# Mutating an antibody Fv against a CpXC domain-containing protein

Our target is a CpXC domain-containing protein from Methanosarcina, possibly a single domain of it: MNNTKSCEVRCTKCRNWFSSQLLQFEDEESFLHSIMYKNREPCPYCNAVVTYDKEIMRFVEKDGTGKVVKETRYLYDF

We start from this Fv, its heavy chain (HC) and light chain (LC) each numbered sequentially: VH: QVQLVESGGGVVQPGRSLRLSCAASGFTFSNYAMHWVRQAPGKGLEWVAVMSFNGILSDYVDSVKGRFTISRDNSKNTLYLQMNRLRAEDTAVYYCARTHGVKAPPDVNVINTSLGVWGQGTTVTVSS VL: DIQMTQSPSSLSASVGDRVTITCRASQGISSLLGWYQQKPGKAPKRLIYAASNLQSGVPSRFSGSGSGTEFTLTISSVQPEDFVTYYCLQENQLPLTFGGGTKVEIK

In silico complex, binder last:
């Protein structure tokens, strides 16, 4: 059973999490030790262009049903 | 095997210039941010500079800003540090270091900060 | 810039002792602190990343803990090859900043 790993961005308009098409990391360590600045991509749900840094990103592991089983964020108090 | 080899150190007078090189092998160089770290004789480690995987972003410790320029040539798998207006306090062993990899389009703004792979160092002595 | 205060600057221990080294950050750095070992005449080697994650190939006697501003490196039973110098590195923001180092000496 292999979980999937992805880096997601929180849309600033509709507030949905979406998988980044620009930035992906091999693991939690790589995500945590990254500094990123003003990357931009469209939200697939509402088409807003999201400008983001690590503050509104997360690294997630999902099981075979797509359920988040592990989440890592830069800011610990959501 | 993953390897970093620094070169270009030497003995120079204050005010002169040196260019350090760091030759990388055993990994896809263009996926990694690269750093320079130095260590003065008998002293601790000091971070010097970083260059992003795509060559767009760089930053420096304040004491070298305006004098040092970090650069990379991904076609030659080589990181550089151009050191101008050298001072006695720049005397140190200079290490290059590699972080975690990222694979992204060329215009993505990302730098990695944990230093998992190090070269053997090259010695710079600035002496009058 | 984030100042890292590492203590002690040196310590003496016998083989088998438990050794604890601390670093304090001048502001919160989450868990983004690395521990590095340096043997005389050699390049540093990463032991621990993200405060508590052991680098592959590093002996299990090494461990790290802490978050925010206070961090520790522990060697549970120090071995002859461990009498070298250790540095912490704040890896949260640029410029990256090292602690002043801790030399572990044989008693």
């Amino acid at each position: 059973m292999n979980n999937t790993k992805s880096c997601e961005v929180r849309c600033t308009k509709c507030r949905n999490w979406f998988s980044s098409q620009l930035l992906q990391f091999e693991d939690e360590e790589s995500f945590l030790h990254s500094i990123m600045y003003k990357n931009r991509e469209p939200c697939p749900y509402c088409n807003a262009v999201v400008t983001y840094d690590k503050e509104i990103m997360r690294f997630v592991e999902k099981d075979g049903t797509g359920k988040v089983v592990k989440e890592t964020r830069y800011l610990y108090d959501f | 095997q993953v390897q970093l080899v620094e070169s270009g150190g030497g003995v120079v007078q204050p005010g002169r210039s040196l260019r350090l090189s760091c030759a990388a092998s055993g990994f896809t160089f263009s996926n990694y941010a690269m750093h320079w770290v130095r260590q003065a004789p008998g002293k601790g480690l000091e971070w010097v500079a970083v260059m992003s995987f795509n060559g767009i972003l760089s930053d420096y410790v304040d004491s070298v800003k305006g004098r040092f320029t970090i650069s990379r040539d991904n076609s030659k798998n080589t990181l550089y540090l151009q050191m101008n207006r050298l001072r006695a306090e720049d005397t140190a062993v200079y290490y290059c270091a590699r972080t975690h990899g990222v694979k992204a389009p060329p215009d993505v703004n990302v730098i990695n900060t944990s230093l998992g792979v190090w070269g053997q160092g090259t010695t710079v002595t600035v002496s009058s | 810039d984030i100042q890292m205060t590492q203590s002690p600057s040196s310590l003496s221990a016998s083989v088998g002792d438990r050794v604890t080294i601390t670093c304090r950050a001048s502001q919160g750095i989450s868990s983004l602190l690395g521990w590095y070992q340096q043997k005389p005449g050699k390049a540093p080697k990463r032991l621990i990343y993200a405060a508590s994650n052991l680098q592959s190939g590093v002996p299990s006697r090494f461990s790290g803990s802490g978050s925010g501003t206070e961090f520790t490196l522990t060697i549970s039973s120090v071995q002859p090859e461990d009498f070298v110098t250790y540095y912490c590195l704040q890896e949260n923001q640029l410029p990256l900043t090292f602690g002043g180092g801790t030399k572990v000496e044989i008693k």

Nothing here is measured; every structure and outcome is a computed prediction.

## LC p.Ala50Gln + p.Asn92Trp

The predicted effect of LC p.Ala50Gln + p.Asn92Trp on binding is roughly nil. We enlarge side chains in CDR-L2 and CDR-L3, but neither version settles into a reliable pose. The starting design remains the template, our best so far.

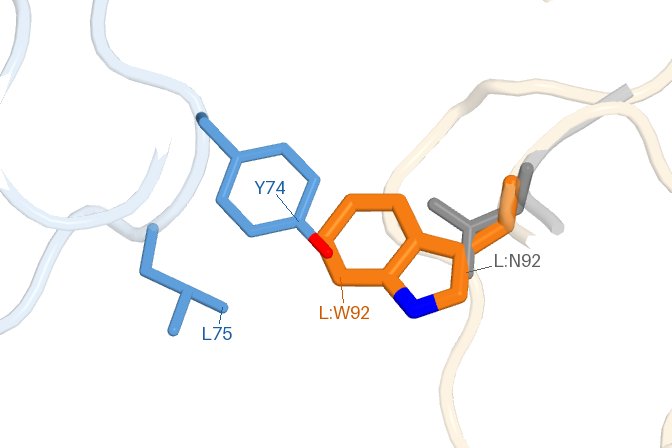
LC p.Asn92Trp, old side chain gray and new orange, with target Tyr74 and Leu75 in blue. Dashes in these pictures mark polar contacts in a single prediction; the description keeps to bonds found in a majority of the models.

## HC p.Asn109Glu + LC p.Asn92Leu

If the binder acquires HC p.Asn109Glu + LC p.Asn92Leu, we expect a complex about as stable as before. In CDR-H3, Glu109 rests against target Tyr37, their backbones hydrogen-bonded, while LC Leu92 meets target Tyr74. These contacts bring no clear gain, so the template stays.

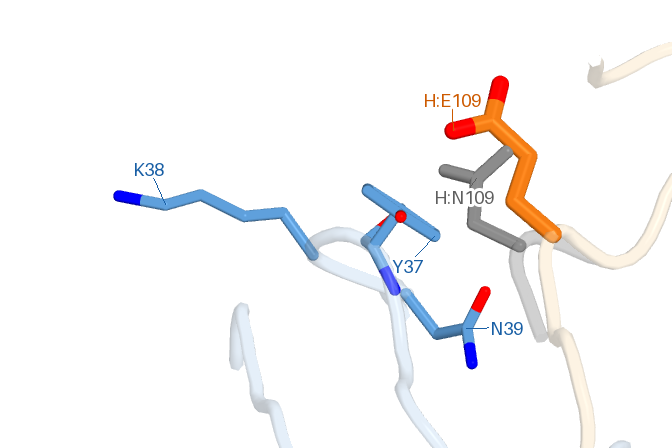
HC p.Asn109Glu with target Tyr37, Lys38 and Asn39.

## HC p.Gly101Asp + p.Thr113Ser + LC p.Leu32Arg

In predicted affinity, HC p.Gly101Asp + p.Thr113Ser + LC p.Leu32Arg comes out behind the template. We add charges to CDR-H3 and CDR-L1 and lose a methyl group at HC 113, but without a trustworthy pose we cannot say what hurts.

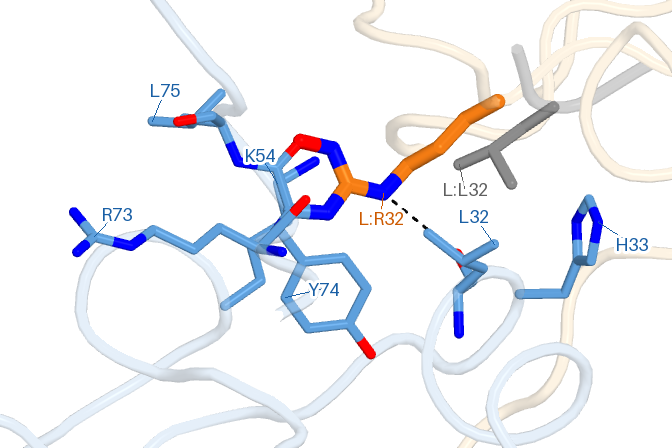
LC p.Leu32Arg with target residues including Leu32, His33 and Tyr74.

## HC p.Ala104Val + p.Thr113Lys

Next we evaluate HC p.Ala104Val + p.Thr113Lys, and the prediction is a looser binder. CDR-H3 gains bulk and a positive charge, but its placement remains too uncertain to explain the loss.

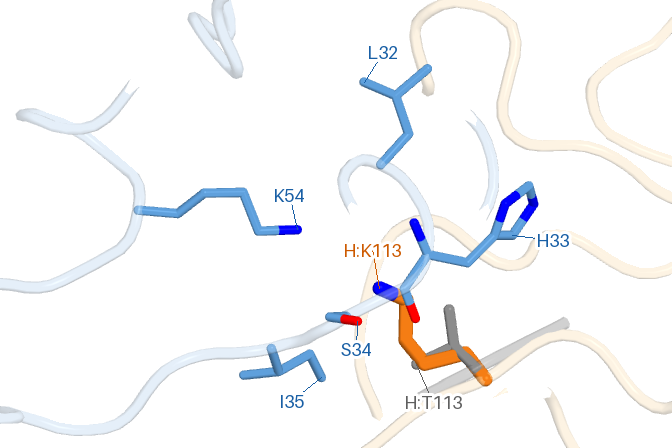
HC p.Thr113Lys with target Leu32 through Ile35 and Lys54.

## HC p.His100Asn + p.Thr113Trp

For HC p.His100Asn + p.Thr113Trp, the computed effect on binding is unfavorable. CDR-H3 loses one ring and gains a larger one elsewhere; again, we have no dependable contacts to read.

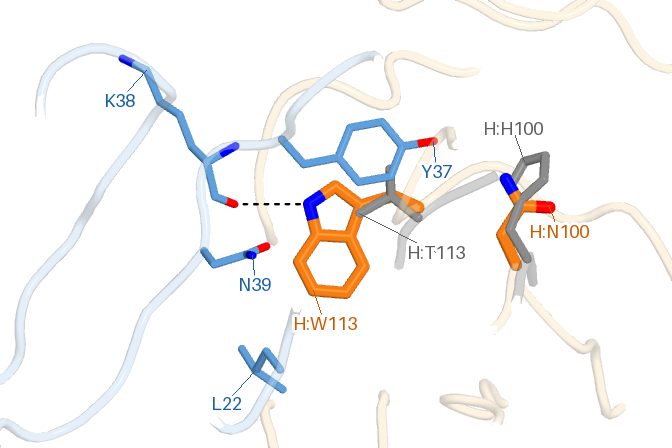
HC p.His100Asn + p.Thr113Trp, the old binder overlaid on the new pose, with target Leu22 and Tyr37 through Asn39.

## LC p.Tyr49Phe + p.Leu94Trp

Give the binder LC p.Tyr49Phe + p.Leu94Trp, and the modelled complex is less stable. A framework hydroxyl goes and CDR-L3 gains an indole, with the pose still unresolved. We keep the starting template.

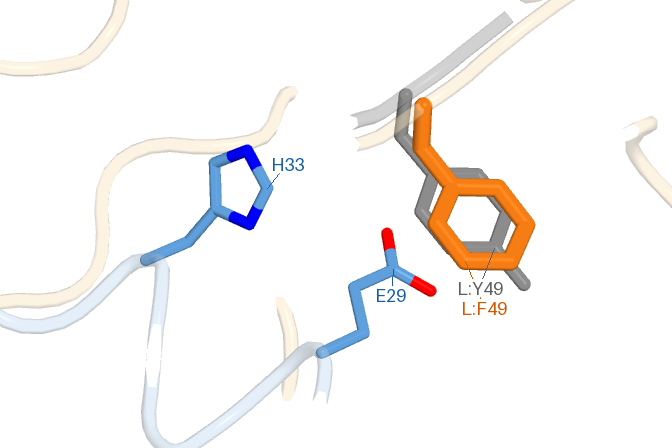
LC p.Tyr49Phe with target Glu29 and His33.

## HC p.Thr113Val + LC p.Glu91Gln

Set against the template, HC p.Thr113Val + LC p.Glu91Gln comes out far ahead in predicted affinity. An uncertain pose becomes defined: HC Val113 lies against target His33 and Ile35, pairing its backbone with that of His33. LC Gln91 leans on the same histidine.

Notice how little the shapes change. A hydroxyl becomes a methyl, and an acid becomes an amide, plausibly making both easier to bury. We cannot divide the credit, and both enter the template.

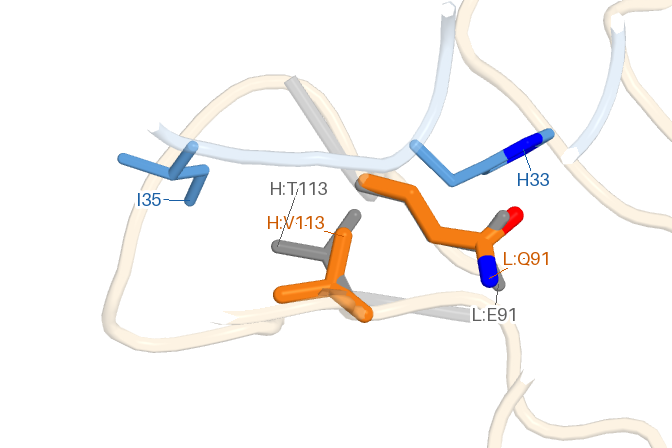
HC p.Thr113Val + LC p.Glu91Gln with target His33 and Ile35.

## HC p.Asn112Val + p.Ser114Asn + LC p.Asn92Leu

This step tests HC p.Asn112Val + p.Ser114Asn + LC p.Asn92Leu, and the binder is predicted to be tighter. HC Val112 trades hydrogen bonds to target Ser30, His33 and Ser34 for packing against Ser30. HC Asn114 keeps serine's contact with target His33, and its longer amide hydrogen-bonds to Glu29. LC Leu92 replaces a hydrogen bond to target Tyr74 with packing.

Elsewhere, HC His100 gains a hydrogen bond to target Asp27, and HC Gly101 switches its backbone bonding from target Ser30 to Glu26. Perhaps the whole loop seats better. All three mutations carry forward.

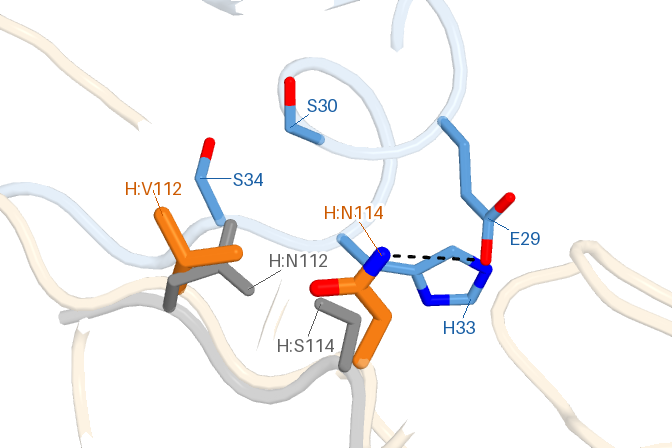
HC p.Asn112Val + p.Ser114Asn with target Glu29, Ser30, His33 and Ser34.

## HC p.Ile111Val + p.Asn114Tyr + LC p.Ala50Phe

The predicted effect of HC p.Ile111Val + p.Asn114Tyr + LC p.Ala50Phe on binding is strongly unfavorable. The original residues hydrogen-bond to target Ile35, Glu29 and His33 respectively; now no reliable pose survives. Two new rings may crowd the target's helix, though the shortened HC 111 could also matter.

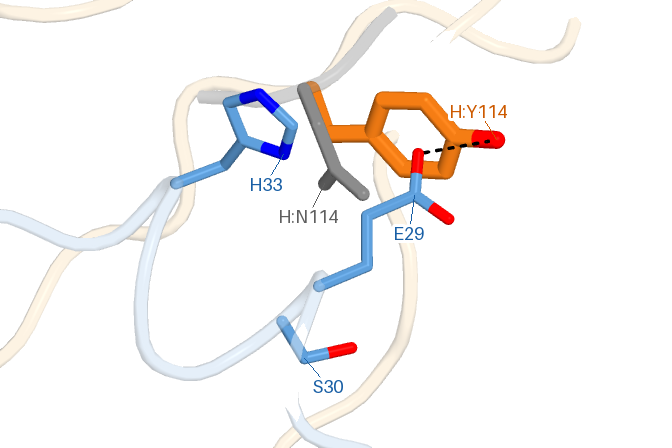
HC p.Asn114Tyr with target Glu29, Ser30 and His33.

## HC p.Gly101Asn + LC p.Leu32Asn

With HC p.Gly101Asn + LC p.Leu32Asn, we expect a much less stable complex. HC 101 loses its backbone bonds to target Glu26, and LC 32 now only grazes target Leu32 and Tyr74, where leucine sat snugly. New contacts at target Tyr37 do not compensate. Glycine's backbone freedom, leucine's nonpolar surface or both may be needed.

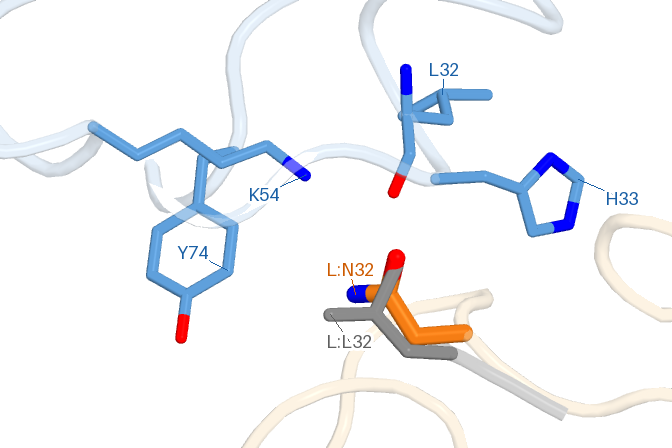
LC p.Leu32Asn with target Leu32, His33, Lys54 and Tyr74.

## HC p.Val112Tyr + LC p.Leu32Ile

The computed affinity of HC p.Val112Tyr + LC p.Leu32Ile falls far behind the template's. HC Tyr112 leaves target Ser30 for Phe25 and Ser34, while LC Ile32 keeps target Leu32 but loses Tyr74. The bonds from HC His100 and Gly101 to target Asp27 and Glu26 also disappear, suggesting that the larger ring displaces the loop.

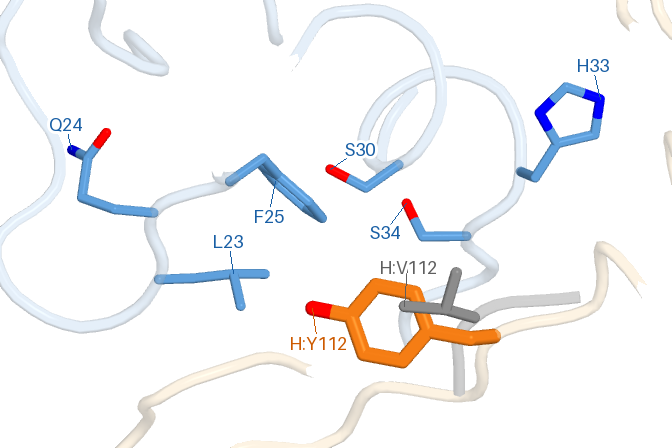
HC p.Val112Tyr with target residues including Phe25, Ser30 and Ser34.

## HC p.Tyr32Ser + p.Asn109His

Now we consider HC p.Tyr32Ser + p.Asn109His, and the prediction is a tighter binder. In CDR-H1, Ser32 gives up a glancing contact with target Glu26. HC His109 retains the backbone pairing and packing with target Tyr37 but drops a bond to Asn39. HC Gly101 regains its bond to target Ser30, while LC Ala50 loses its own to target His33.

Histidine's ring may suit the neighboring tyrosine, but these contacts do not clearly explain the gain. Both mutations join the template.

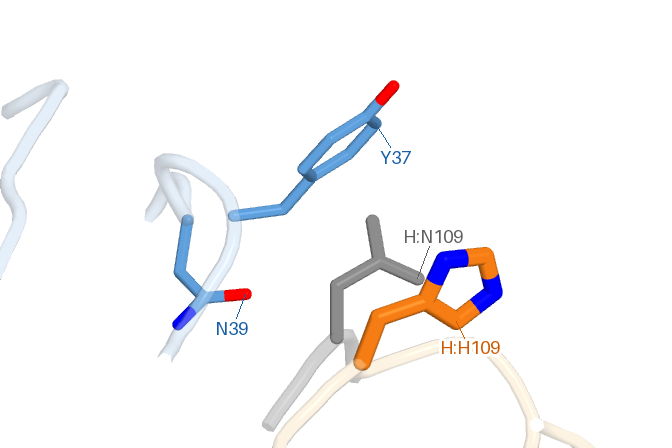
HC p.Asn109His with target Tyr37 and Asn39.

## HC p.Val110Thr + LC p.Leu92Trp

For HC p.Val110Thr + LC p.Leu92Trp, the modelled effect on binding is sharply unfavorable. HC Val110 nestles among target Leu23, Phe25 and Met36; threonine keeps only Leu23 and hydrogen-bonds to the Ile35 backbone. LC 92 merely brushes the target in either form. A hydroxyl in that hydrophobic cluster is our likelier suspect, though it is not tested alone.

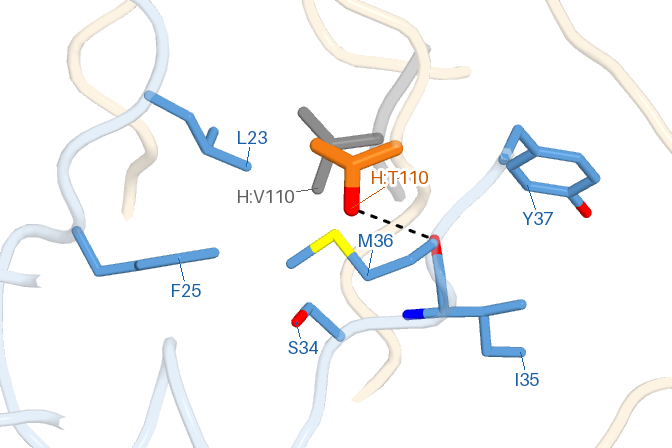
HC p.Val110Thr with target residues including Leu23, Phe25, Ile35 and Met36.

## HC p.Val102Met + p.Ala104Tyr

If we introduce HC p.Val102Met + p.Ala104Tyr, the predicted complex is far less stable. HC Met102 keeps target Phe25 and adds Gln24, while HC 104 shifts its faint contact from target Leu22 and Leu23 to Gln24. Packing is lost between HC His100 and target Ser30, and between LC Ser30 and target Tyr74. The added bulk may nudge the binder, but the contacts hardly explain so large a drop.

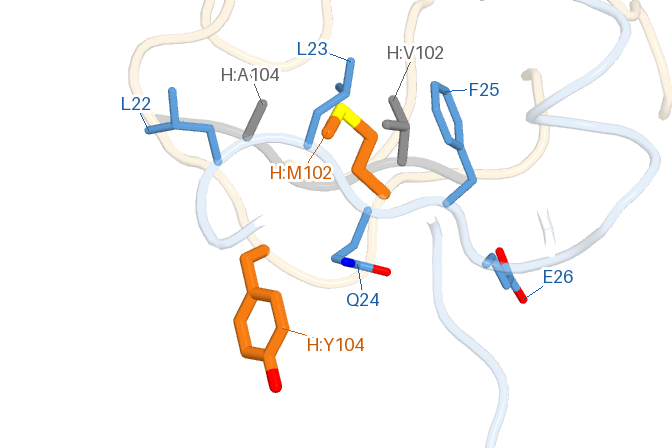
HC p.Val102Met + p.Ala104Tyr with target Leu22 through Glu26.

## HC p.Val113Gln + LC p.Tyr49Arg + p.Leu92Ile

In predicted affinity, HC p.Val113Gln + LC p.Tyr49Arg + p.Leu92Ile trails the template. LC Arg49 forms salt bridges with target Glu28 and Glu29, yet both it and HC Gln113 lose their predecessors' packing against target His33. LC 92 stays marginal, and LC Ser30 and Leu32 release target Tyr74. Apparently the charge pairs cannot repay the lost packing.

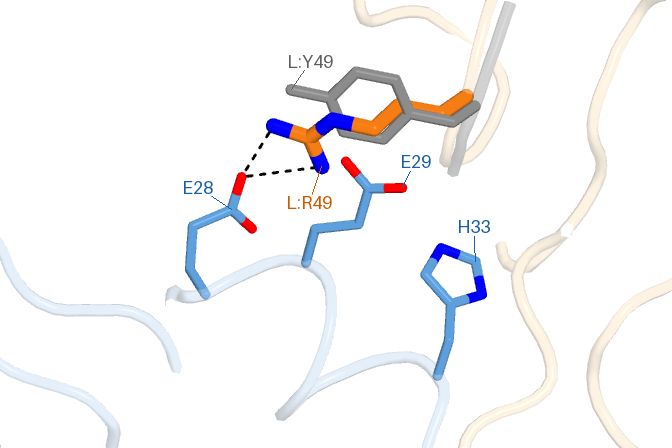
LC p.Tyr49Arg with target Glu28, Glu29 and His33.

## The final design and what the target wants

Our best design carries HC p.Tyr32Ser + p.Asn109His + p.Asn112Val + p.Thr113Val + p.Ser114Asn and LC p.Glu91Gln + p.Asn92Leu. Its interface is confidently modelled, and it is predicted to bind far better than the start.

Here is its sequence: VH: QVQLVESGGGVVQPGRSLRLSCAASGFTFSNSAMHWVRQAPGKGLEWVAVMSFNGILSDYVDSVKGRFTISRDNSKNTLYLQMNRLRAEDTAVYYCARTHGVKAPPDVHVIVVNLGVWGQGTTVTVSS VL: DIQMTQSPSSLSASVGDRVTITCRASQGISSLLGWYQQKPGKAPKRLIYAASNLQSGVPSRFSGSGSGTEFTLTISSVQPEDFVTYYCLQQLQLPLTFGGGTKVEIK

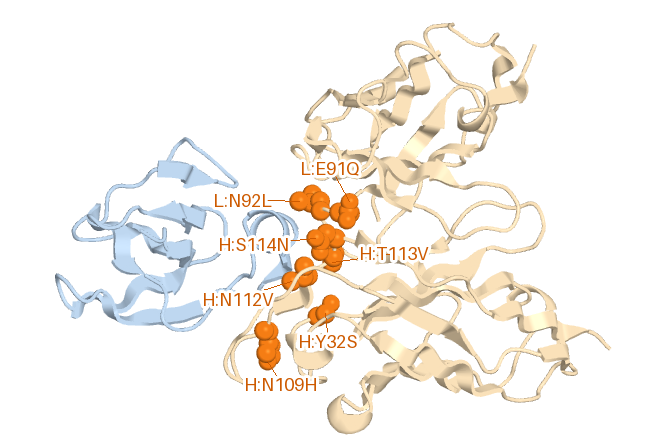
The final complex, target pale blue and binder pale orange, with side chains changed from the start as orange spheres.

So what do the predictions favor? First, a CDR-H3 that pairs backbone to backbone, joining HC 101, 103, 109, 111 and 113 to target Glu26, Gln24, Tyr37, Ile35 and His33 respectively. They favor glycine at HC 101 and compact nonpolar side chains at HC 102, 110, 112 and 113. HC His100 and Asn114 supply hydrogen bonds to target Asp27 and Glu29, and HC His109 lies against target Tyr37.

The light chain supports this: its Leu32 covers target Leu32 and Tyr74, its Tyr49 and neutral Gln91 meet target His33, and its Arg46 forms a salt bridge with target Glu29.

Because the mutations come in groups, single-position lessons remain inferences. Still, the predictions argue against extra bulk at HC 102, 104, 112 and 114, against polar replacements at HC 110, HC 113 and LC 32, and against trading the packing around target His33 for salt bridges.